Target, the bacterial addiction module toxin RelE: MITYDLTTHADRQLRKLPIDLQRRIIKKIKFYIATDNPLYFADSIKGEAGKIYRFRIGNWRVICDWIDKNGGHIQILNIKPRPHAY

Starting binder, a nanobody (VHH): EVQLVESGGGQVETGGSLRLSCQASGSVSSIEYMAWFRQRPGKEREFVATIRPASGRTTYGSSVKGRFTISRDNAKSTVYLQMNSLKPEDTAVYYCYALSDPDESWGQGTQVTVSS

A model of the two together, with the target as the first chain:
């Protein structure tokens, strides 16, 4: 069964958002995780430690690590707006 | 808001085929994904298949890949699940699901029973 959590940093980023936006982001992540292939909905991007994944949720990007253990685990590393913001 | 109505469930023998339909109504232009989930007896609800209506892109649960096909008819706001080579393990209530921003919607479910 695929699971998820947030780093302390990502959790702080999430909690700064309006509550409706927090709910929208988590709902989409839960949908992706509920599939057998959540990474299908993500872009693979280059990170400092290798493979990093990005989900696009409205005007927001959710940056995640994939841990191939016990059916898979998504760790949310960053939640940030589209790059235009600076 | 989106309302979903499933149809096409029933009883079929092992090796048989069945086609489920799900018609969406309401705010259908807001739908990003349509999907099928199922709940087998004594189990939690599990993913079966999803389609992105805008592109037709699909993905499948590992237990149904190669046997089930999800498809769409955007003019009718309808998605289909063609279920081939059915097994007793496919016996479940099948739920249609729509993910739209900011909402999600579930159908009432349709029973599929596969007998030996």
């Amino acid at each position: 069964m695929i699971t998820y959590d947030l780093t302390t940093h990502a959790d702080r980023q999430l909690r700064k958002l309006p509550i409706d936006l927090q709910r929208r982001i988590i709902k989409k992540i839960k949908f992706y995780i509920a599939t057998d292939n959540p990474l299908y909905f993500a872009d693979s991007i280059k990170g400092e430690a290798g493979k990093i994944y990005r989900f696009r949720i409205g005007n927001w990007r959710v940056i995640c690590d994939w841990i191939d253990k016990n059916g898979g685990h998504i760790q949310i590393l960053n939640i940030k707006p589209r790059p235009h913001a600076y | 808001e989106v309302q979903l109505v499933e149809s096409g469930g029933g009883q079929v023998e092992t090796g048989g085929s069945l086609r489920l339909s799900c018609q969406a109504s309401g705010s259908v232009s807001s739908i990003e994904y349509m999907a099928w989930f199922r709940q087998r007896p004594g189990k939690e609800r599990e993913f079966v298949a999803t389609i992105r209506p805008a592109s037709g892109r699909t993905t499948y649960g590992s237990s149904v890949k190669g046997r089930f096909t999800i498809s769409r008819d955007n003019a009718k706001s309808t998605v289909y699940l063609q279920m081939n080579s059915l097994k007793p393990e496919d016996t479940a209530v099948y739920y249609c699901y729509a993910l739209s921003d900011p909402d999600e919607s579930w159908g009432q479910g349709t029973q599929v029973t596969v007998s030996s």

The site was a largely helical face of RelE, where a basic cluster (R24, K27, K28) lay beside an aromatic patch (F31, Y40, F41) bordered by A34 and T35. The nanobody met the cluster with E32 of CDR1 and with CDR3, and covered the patch and its border with all three CDRs and framework residues F37 and F47. Numbering runs sequentially along each chain and follows no antibody scheme.

Every structure and effect described here was predicted, and none was measured. Each step mutated the binder and was compared with the reference, the best design up to that point.

## Step 1: T50->L

T50, in CDR2, grazed the target's F31 and F41. In the T50->L variant, the binder's predicted hold on the target was weaker. Leucine pressed against the target's F31, Y40 and F41, but binder F47 lost its contact with target A34. The larger side chain may have propped the surfaces apart. The mutation was dropped.

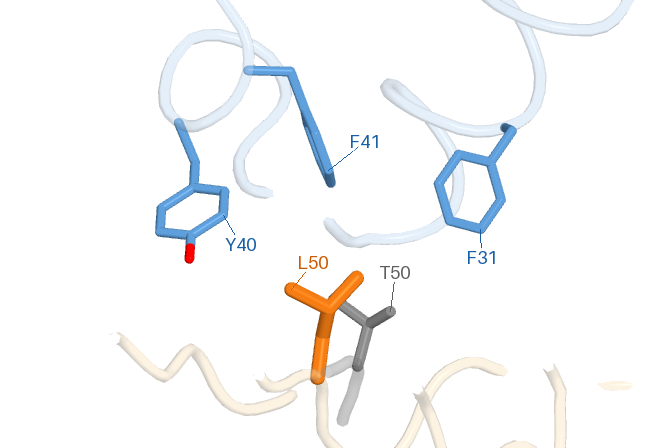
T50->L beside target F31, Y40 and F41, with the old side chain gray, the new one orange and target residues blue. In every panel, a dashed line is a polar contact in that particular model; the text goes by what most predictions agree on, which may be fewer bonds.

## Step 2: D103->N

D103, in CDR3, made only glancing contact with the target's K27. The D103->N variant showed essentially unchanged predicted binding. Asparagine brushed K27 just as lightly, suggesting that the charge here contributed little. Aspartate stayed.

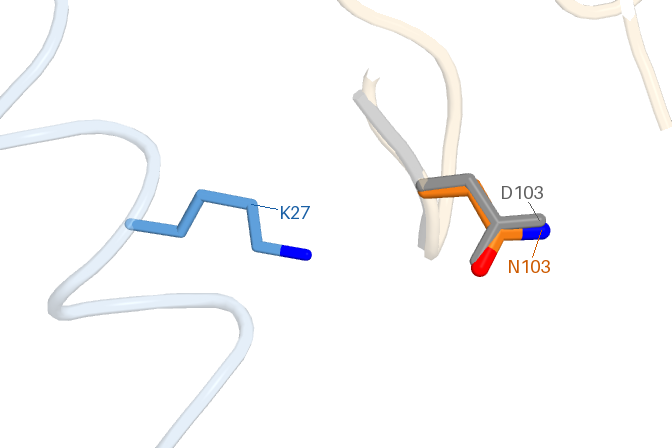
D103->N near target K27.

## Step 3: E32->K and E104->Q

Binder E32 formed a salt bridge with the target's K28, and E104 of CDR3 rested against target K27. With E32->K and E104->Q, predicted binding weakened sharply. The variant could not be placed reliably on the target. Removing two acids and adding a base probably set it at odds with the basic cluster, though the effects could not be separated. Neither mutation was kept.

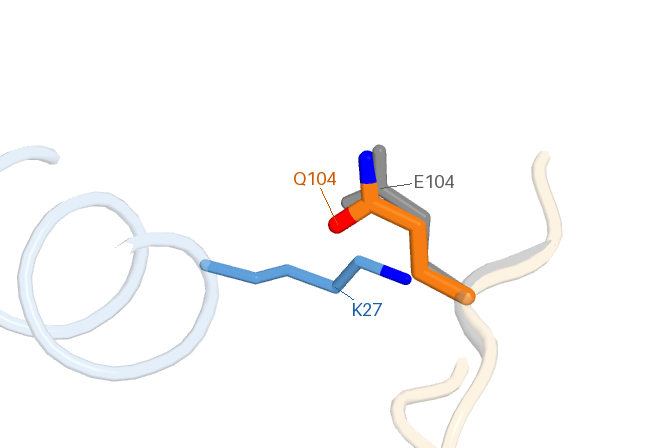
E104->Q near target K27, with the variant laid onto the reference pose.

## Step 4: Y33->W

Y33, in CDR1, lay against the target's F31 and F41. In the Y33->W variant, the modelled hold on the target was stronger. Tryptophan had the same partners, so the gain probably came from its broader ring system covering the phenylalanines more fully. This variant became the reference.

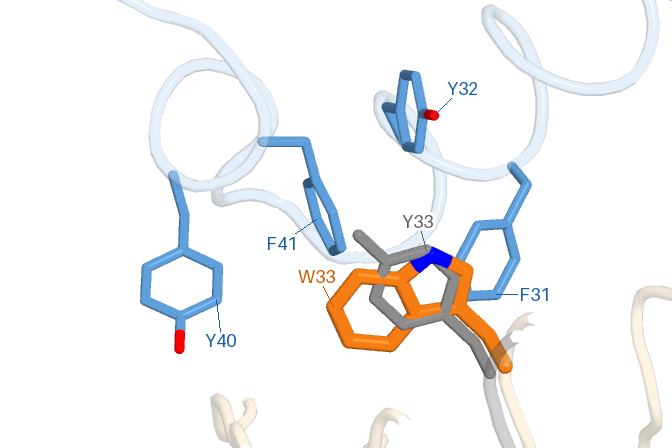
Y33->W among target F31, Y32, Y40 and F41.

## Step 5: T58->V

T58, in CDR2, hydrogen-bonded through its backbone to the target's Y40. The T58->V variant showed about the same predicted binding. Valine preserved the bond, as expected for a main-chain interaction, and the threonine hydroxyl appeared dispensable. T58 was retained.

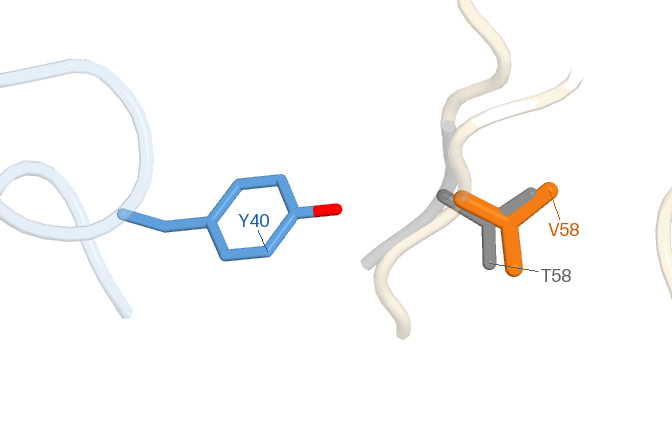
T58->V beside target Y40.

## Step 6: T50->Y and R57->S

In the reference, binder T50 touched the target's F31 and F41. R57, also in CDR2, lay along target Y40 and hydrogen-bonded to both its side chain and its backbone. With T50->Y and R57->S, computed binding fell steeply, and no dependable pose emerged. Tyrosine may have crowded the aromatic patch, and serine was probably too short to replace arginine's bonds. Either could have been responsible, and both were discarded.

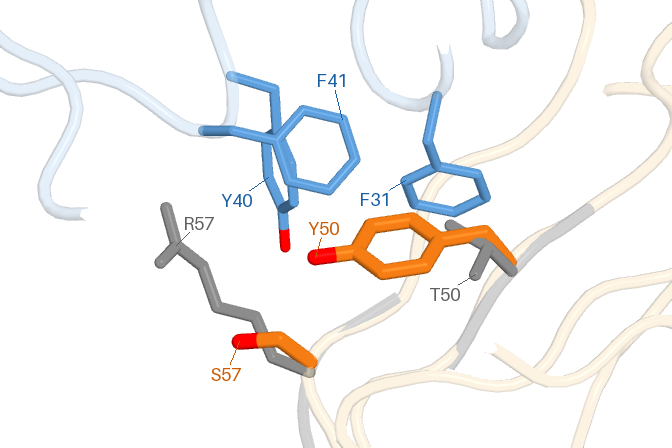
T50->Y and R57->S near target F31, Y40 and F41, with the variant laid onto the reference pose.

## Step 7: T59->L

T59, in CDR2, leaned on the target's Y40. In the T59->L variant, the predicted hold on the target was stronger. Leucine kept that contact and also reached the target's T35, N37 and F41. Its longer, nonpolar side chain apparently filled a space at the edge of the patch that threonine had left open. The new reference carried W33 and L59.

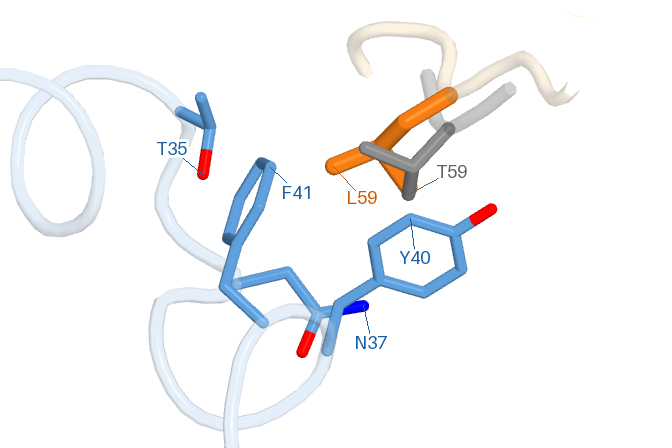
T59->L among target T35, N37, Y40 and F41.

## Step 8: L99->I

L99, in CDR3, sat against the target's K27, K28 and F31. The L99->I variant showed no clear change in predicted binding. Isoleucine met the same residues, while binder D103 gained a salt bridge to K27 and binder D101 lost one to K28. Either isomer seemed to suit the phenyl ring and the hydrocarbon stems of the lysines. The reference stood.

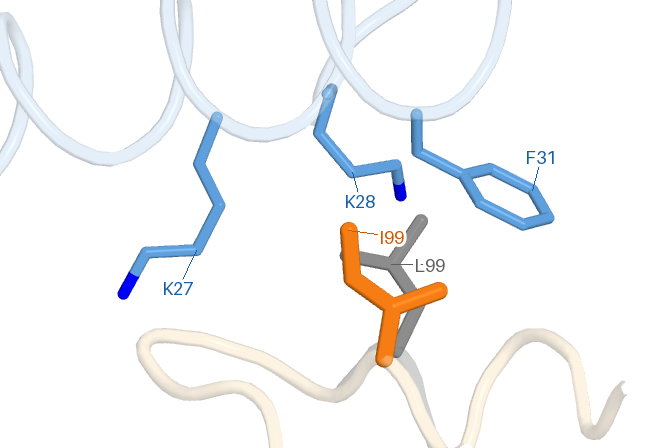
L99->I against target K27, K28 and F31.

## Step 9: D101->W and D103->W

D101, in CDR3, lay against the target's R24 and formed salt bridges with R24 and K28, while binder D103 skimmed target K27. With D101->W and D103->W, predicted binding weakened greatly. W101 settled against the target's L21 and R24, W103 found no lasting partner, and binder E104 gained a salt bridge to K27. Two bulky rings in place of two acids may have suited this charged surface poorly, but neither could be singled out. Both were dropped.

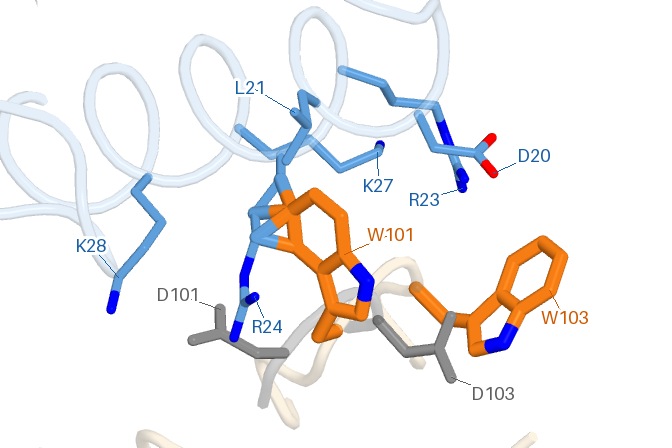
D101->W and D103->W near target L21, R24, K27 and K28.

## Step 10: L99->Y

Binder L99 lay between the target's lysines, K27 and K28, and its F31. In the L99->Y variant, the computed hold on the target was far weaker, and the pose shifted. Tyrosine still touched K28 and hydrogen-bonded to the backbone of target R56, but left K27 and F31.

Binder T50 and R52 picked up contacts with target Y40. However, the binder's E32 lost its salt bridge to K28, its F37 left target A34, and its R57 lost the bond to the Y40 backbone. The ring was probably too large for the space leucine had occupied. The reference was unchanged.

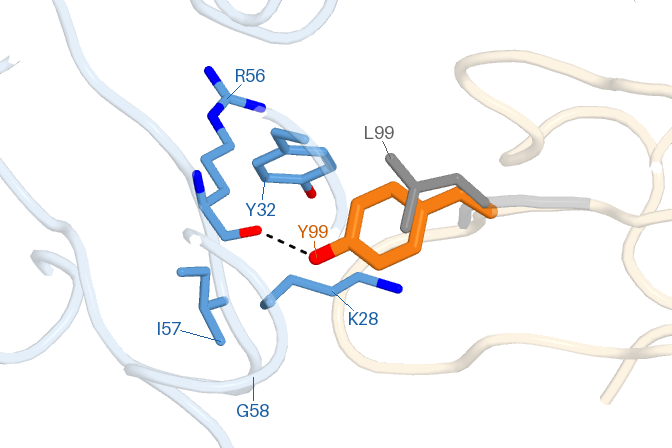
L99->Y near target K28, R56 and G58, with the old binder laid onto the new pose.

## Step 11: E32->K and L59->Q

Binder E32 paired with the target's K28, and L59 nestled among target T35, N37, Y40 and F41. The variant with E32->K and L59->Q showed much poorer predicted binding. Its position on the target was uncertain. As in step 3, charge repulsion from K32 was a plausible cause, but it was again not isolated, since glutamine also made a nonpolar contact polar. Neither was carried forward.

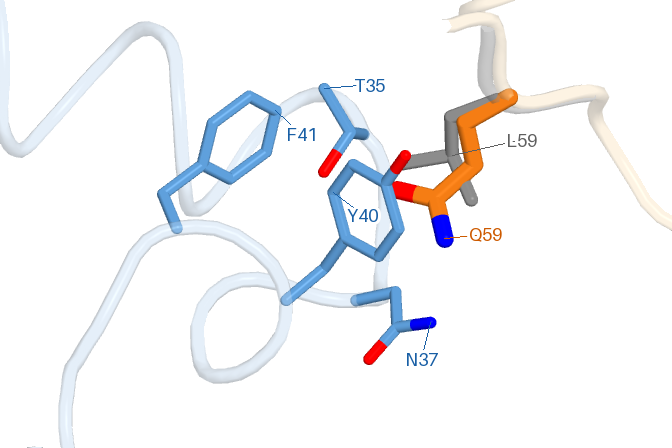
L59->Q near target T35, N37, Y40 and F41, with the variant laid onto the reference pose.

## Step 12: D101->Y

Binder D101 bridged to the target's R24 and K28. With D101->Y, predicted binding held roughly steady. Tyrosine rested on the target's D20 and R24, and other binder acids took up new salt bridges, E32 with R24 and D103 with K27. Binder L59 lost touch with target N37, and E104 with K27. Neighbouring acids apparently compensated, which suggested that the lost charge at 101 did not by itself explain step 9. D101 stayed.

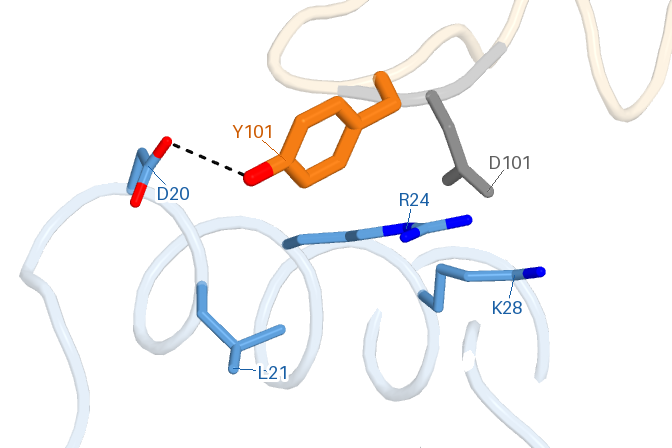
D101->Y near target D20, L21, R24 and K28.

## Step 13: L59->I and L99->E

Binder L59 contacted the target's T35, N37, Y40 and F41, and binder L99 its K27, K28 and F31. In the variant with L59->I and L99->E, the predicted hold was far weaker. I59 reached only Y40 and F41, and binder R57 lost its bond to the Y40 backbone. E99 formed a salt bridge with K28 and still touched F31, but left K27. Isoleucine's shorter reach or the cost of burying a carboxylate beside F31 may have outweighed the new ion pair. Both were set aside.

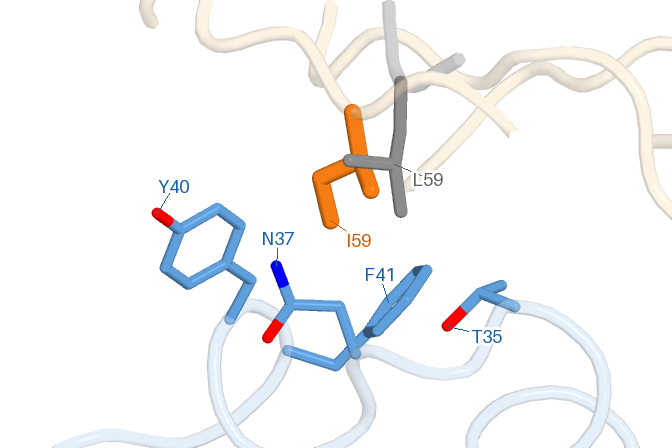
L59->I beside target T35, N37, Y40 and F41.

## Step 14: T50->I and R57->K

Binder T50 lightly touched the target's F31 and F41, and binder R57 held target Y40 through hydrogen bonds and close contact. The variant with T50->I and R57->K showed much poorer modelled binding, with no trustworthy pose. Lysine kept the charge but lacked arginine's flat, multiply bonding guanidinium group, while isoleucine again added bulk at 50. Their separate costs were unknown, and neither was kept.

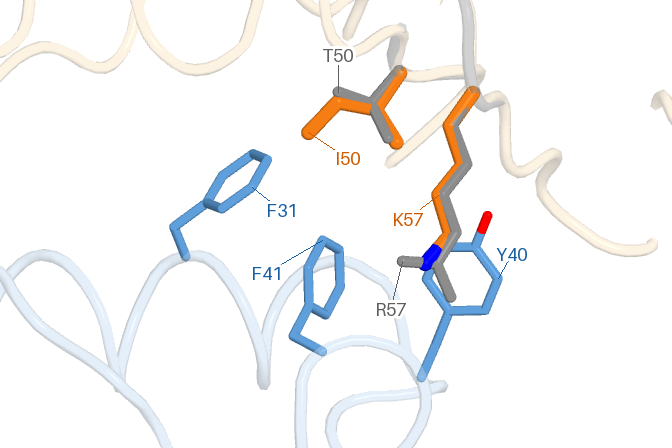
T50->I and R57->K near target F31, Y40 and F41, with the variant laid onto the reference pose.

## Step 15: A35->W

Binder A35, in CDR1, touched the target's F31. With A35->W, predicted binding dropped sharply. Tryptophan contacted the target's F31, Y32, T35 and F41, but binder W33 lost F31 and picked up target Y40. The binder's F37 left target A34, its R57 lost the bond to the Y40 backbone, and its D101 gained contacts with target G58. The large ring seemed to win its contacts by displacing its neighbours. Alanine remained.

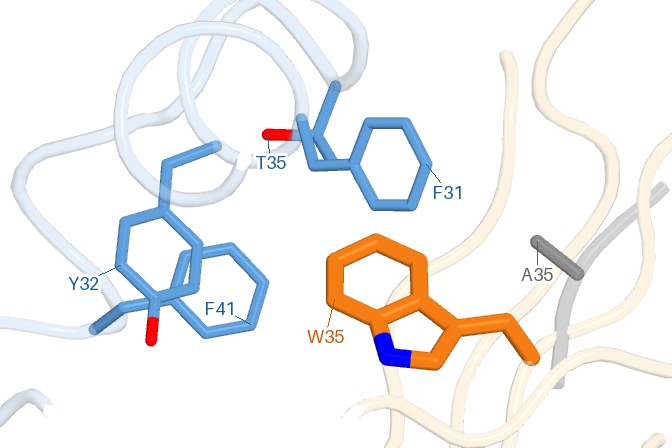
A35->W among target F31, Y32, T35 and F41.

## Step 16: L59->R

Binder L59 spanned the target's T35, N37, Y40 and F41. In the L59->R variant, the expected hold on the target was far weaker. Arginine kept only Y40. Elsewhere, binder D103 gained a salt bridge to target K27 and D101 lost one to K28, an exchange that had come at no clear cost in step 8. The likelier cause was a long, charged side chain failing to fill leucine's niche. L59 was retained.

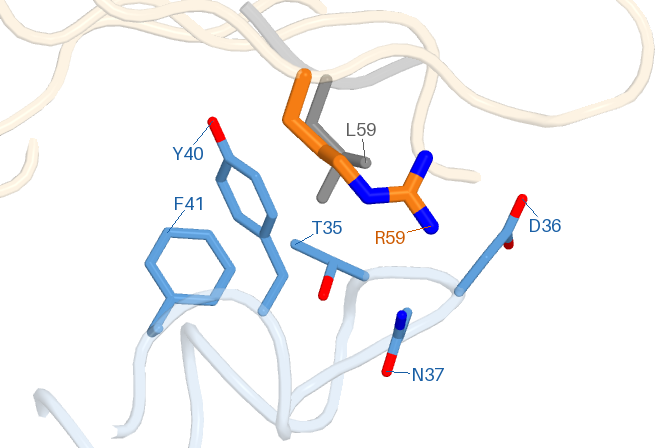
L59->R near target T35, D36, N37, Y40 and F41.

## Step 17: L99->I and P102->T

Binder L99 lay against the target's K27, K28 and F31, and the backbone of P102, in CDR3, hydrogen-bonded to K27. The variant with L99->I and P102->T showed better predicted binding. I99 kept K28 and F31, and T102 lay against target R24 in place of the bond to K27. Binder D101 gave up its salt bridge to R24, but met target G58 and hydrogen-bonded to its backbone.

Because L99->I alone had been neutral, the gain pointed to P102->T, at least in the company of I99. Removing proline's ring may have let the loop settle more favorably. Both mutations were kept.

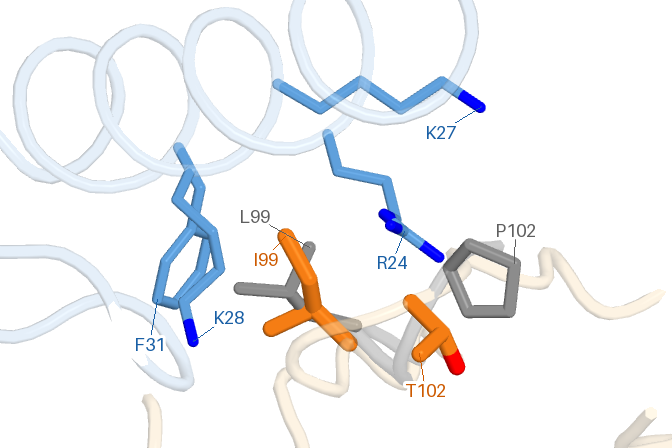
L99->I and P102->T near target R24, K27, K28 and F31.

## The final design

The best design carried Y33->W, T59->L, L99->I and P102->T. It was predicted to bind far better than the start, although its modelled interface was only moderately certain.

Final sequence: EVQLVESGGGQVETGGSLRLSCQASGSVSSIEWMAWFRQRPGKEREFVATIRPASGRTLYGSSVKGRFTISRDNAKSTVYLQMNSLKPEDTAVYYCYAISDTDESWGQGTQVTVSS

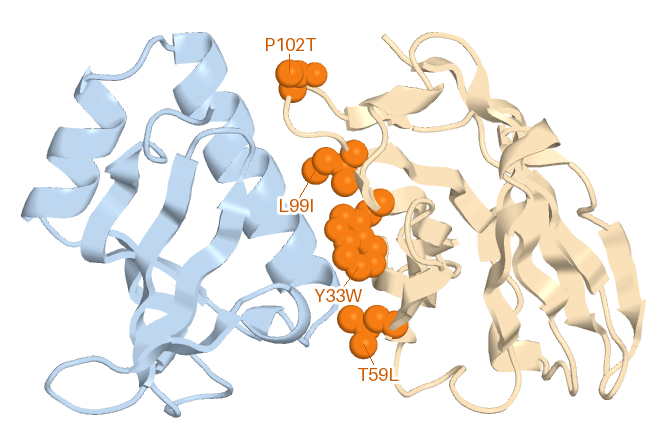
The final complex, with the target pale blue, the binder pale orange and the side chains that differ from the start as orange spheres.

## What the target wants from a binder

The predictions favored closely fitted nonpolar cover for the aromatic patch. Tryptophan at binder position 33 suited target F31 and F41, and leucine at 59 extended the cover from Y40 to T35 and N37. Leucine or isoleucine at 99 fitted between target F31 and K28. The binder's F37, F47 and Y97 completed this surface but were never varied. Target Y40 also took hydrogen bonds from binder R57 and the backbone at 58. Arginine appeared worth keeping, though it was replaced only alongside position 50.

At the basic cluster, the predictions favored acidic partners, most plausibly binder E32 opposite target K28, although it too was never changed alone. The acids at 101 and 103 were individually replaceable, and threonine was preferred to proline at 102 alongside I99.

The predictions argued against enlarging binder A35 or T50, placing an aromatic ring at 99 or arginine at 59, and removing several acids at once. Added contacts tended to help only where the new side chain fitted without unseating its neighbours.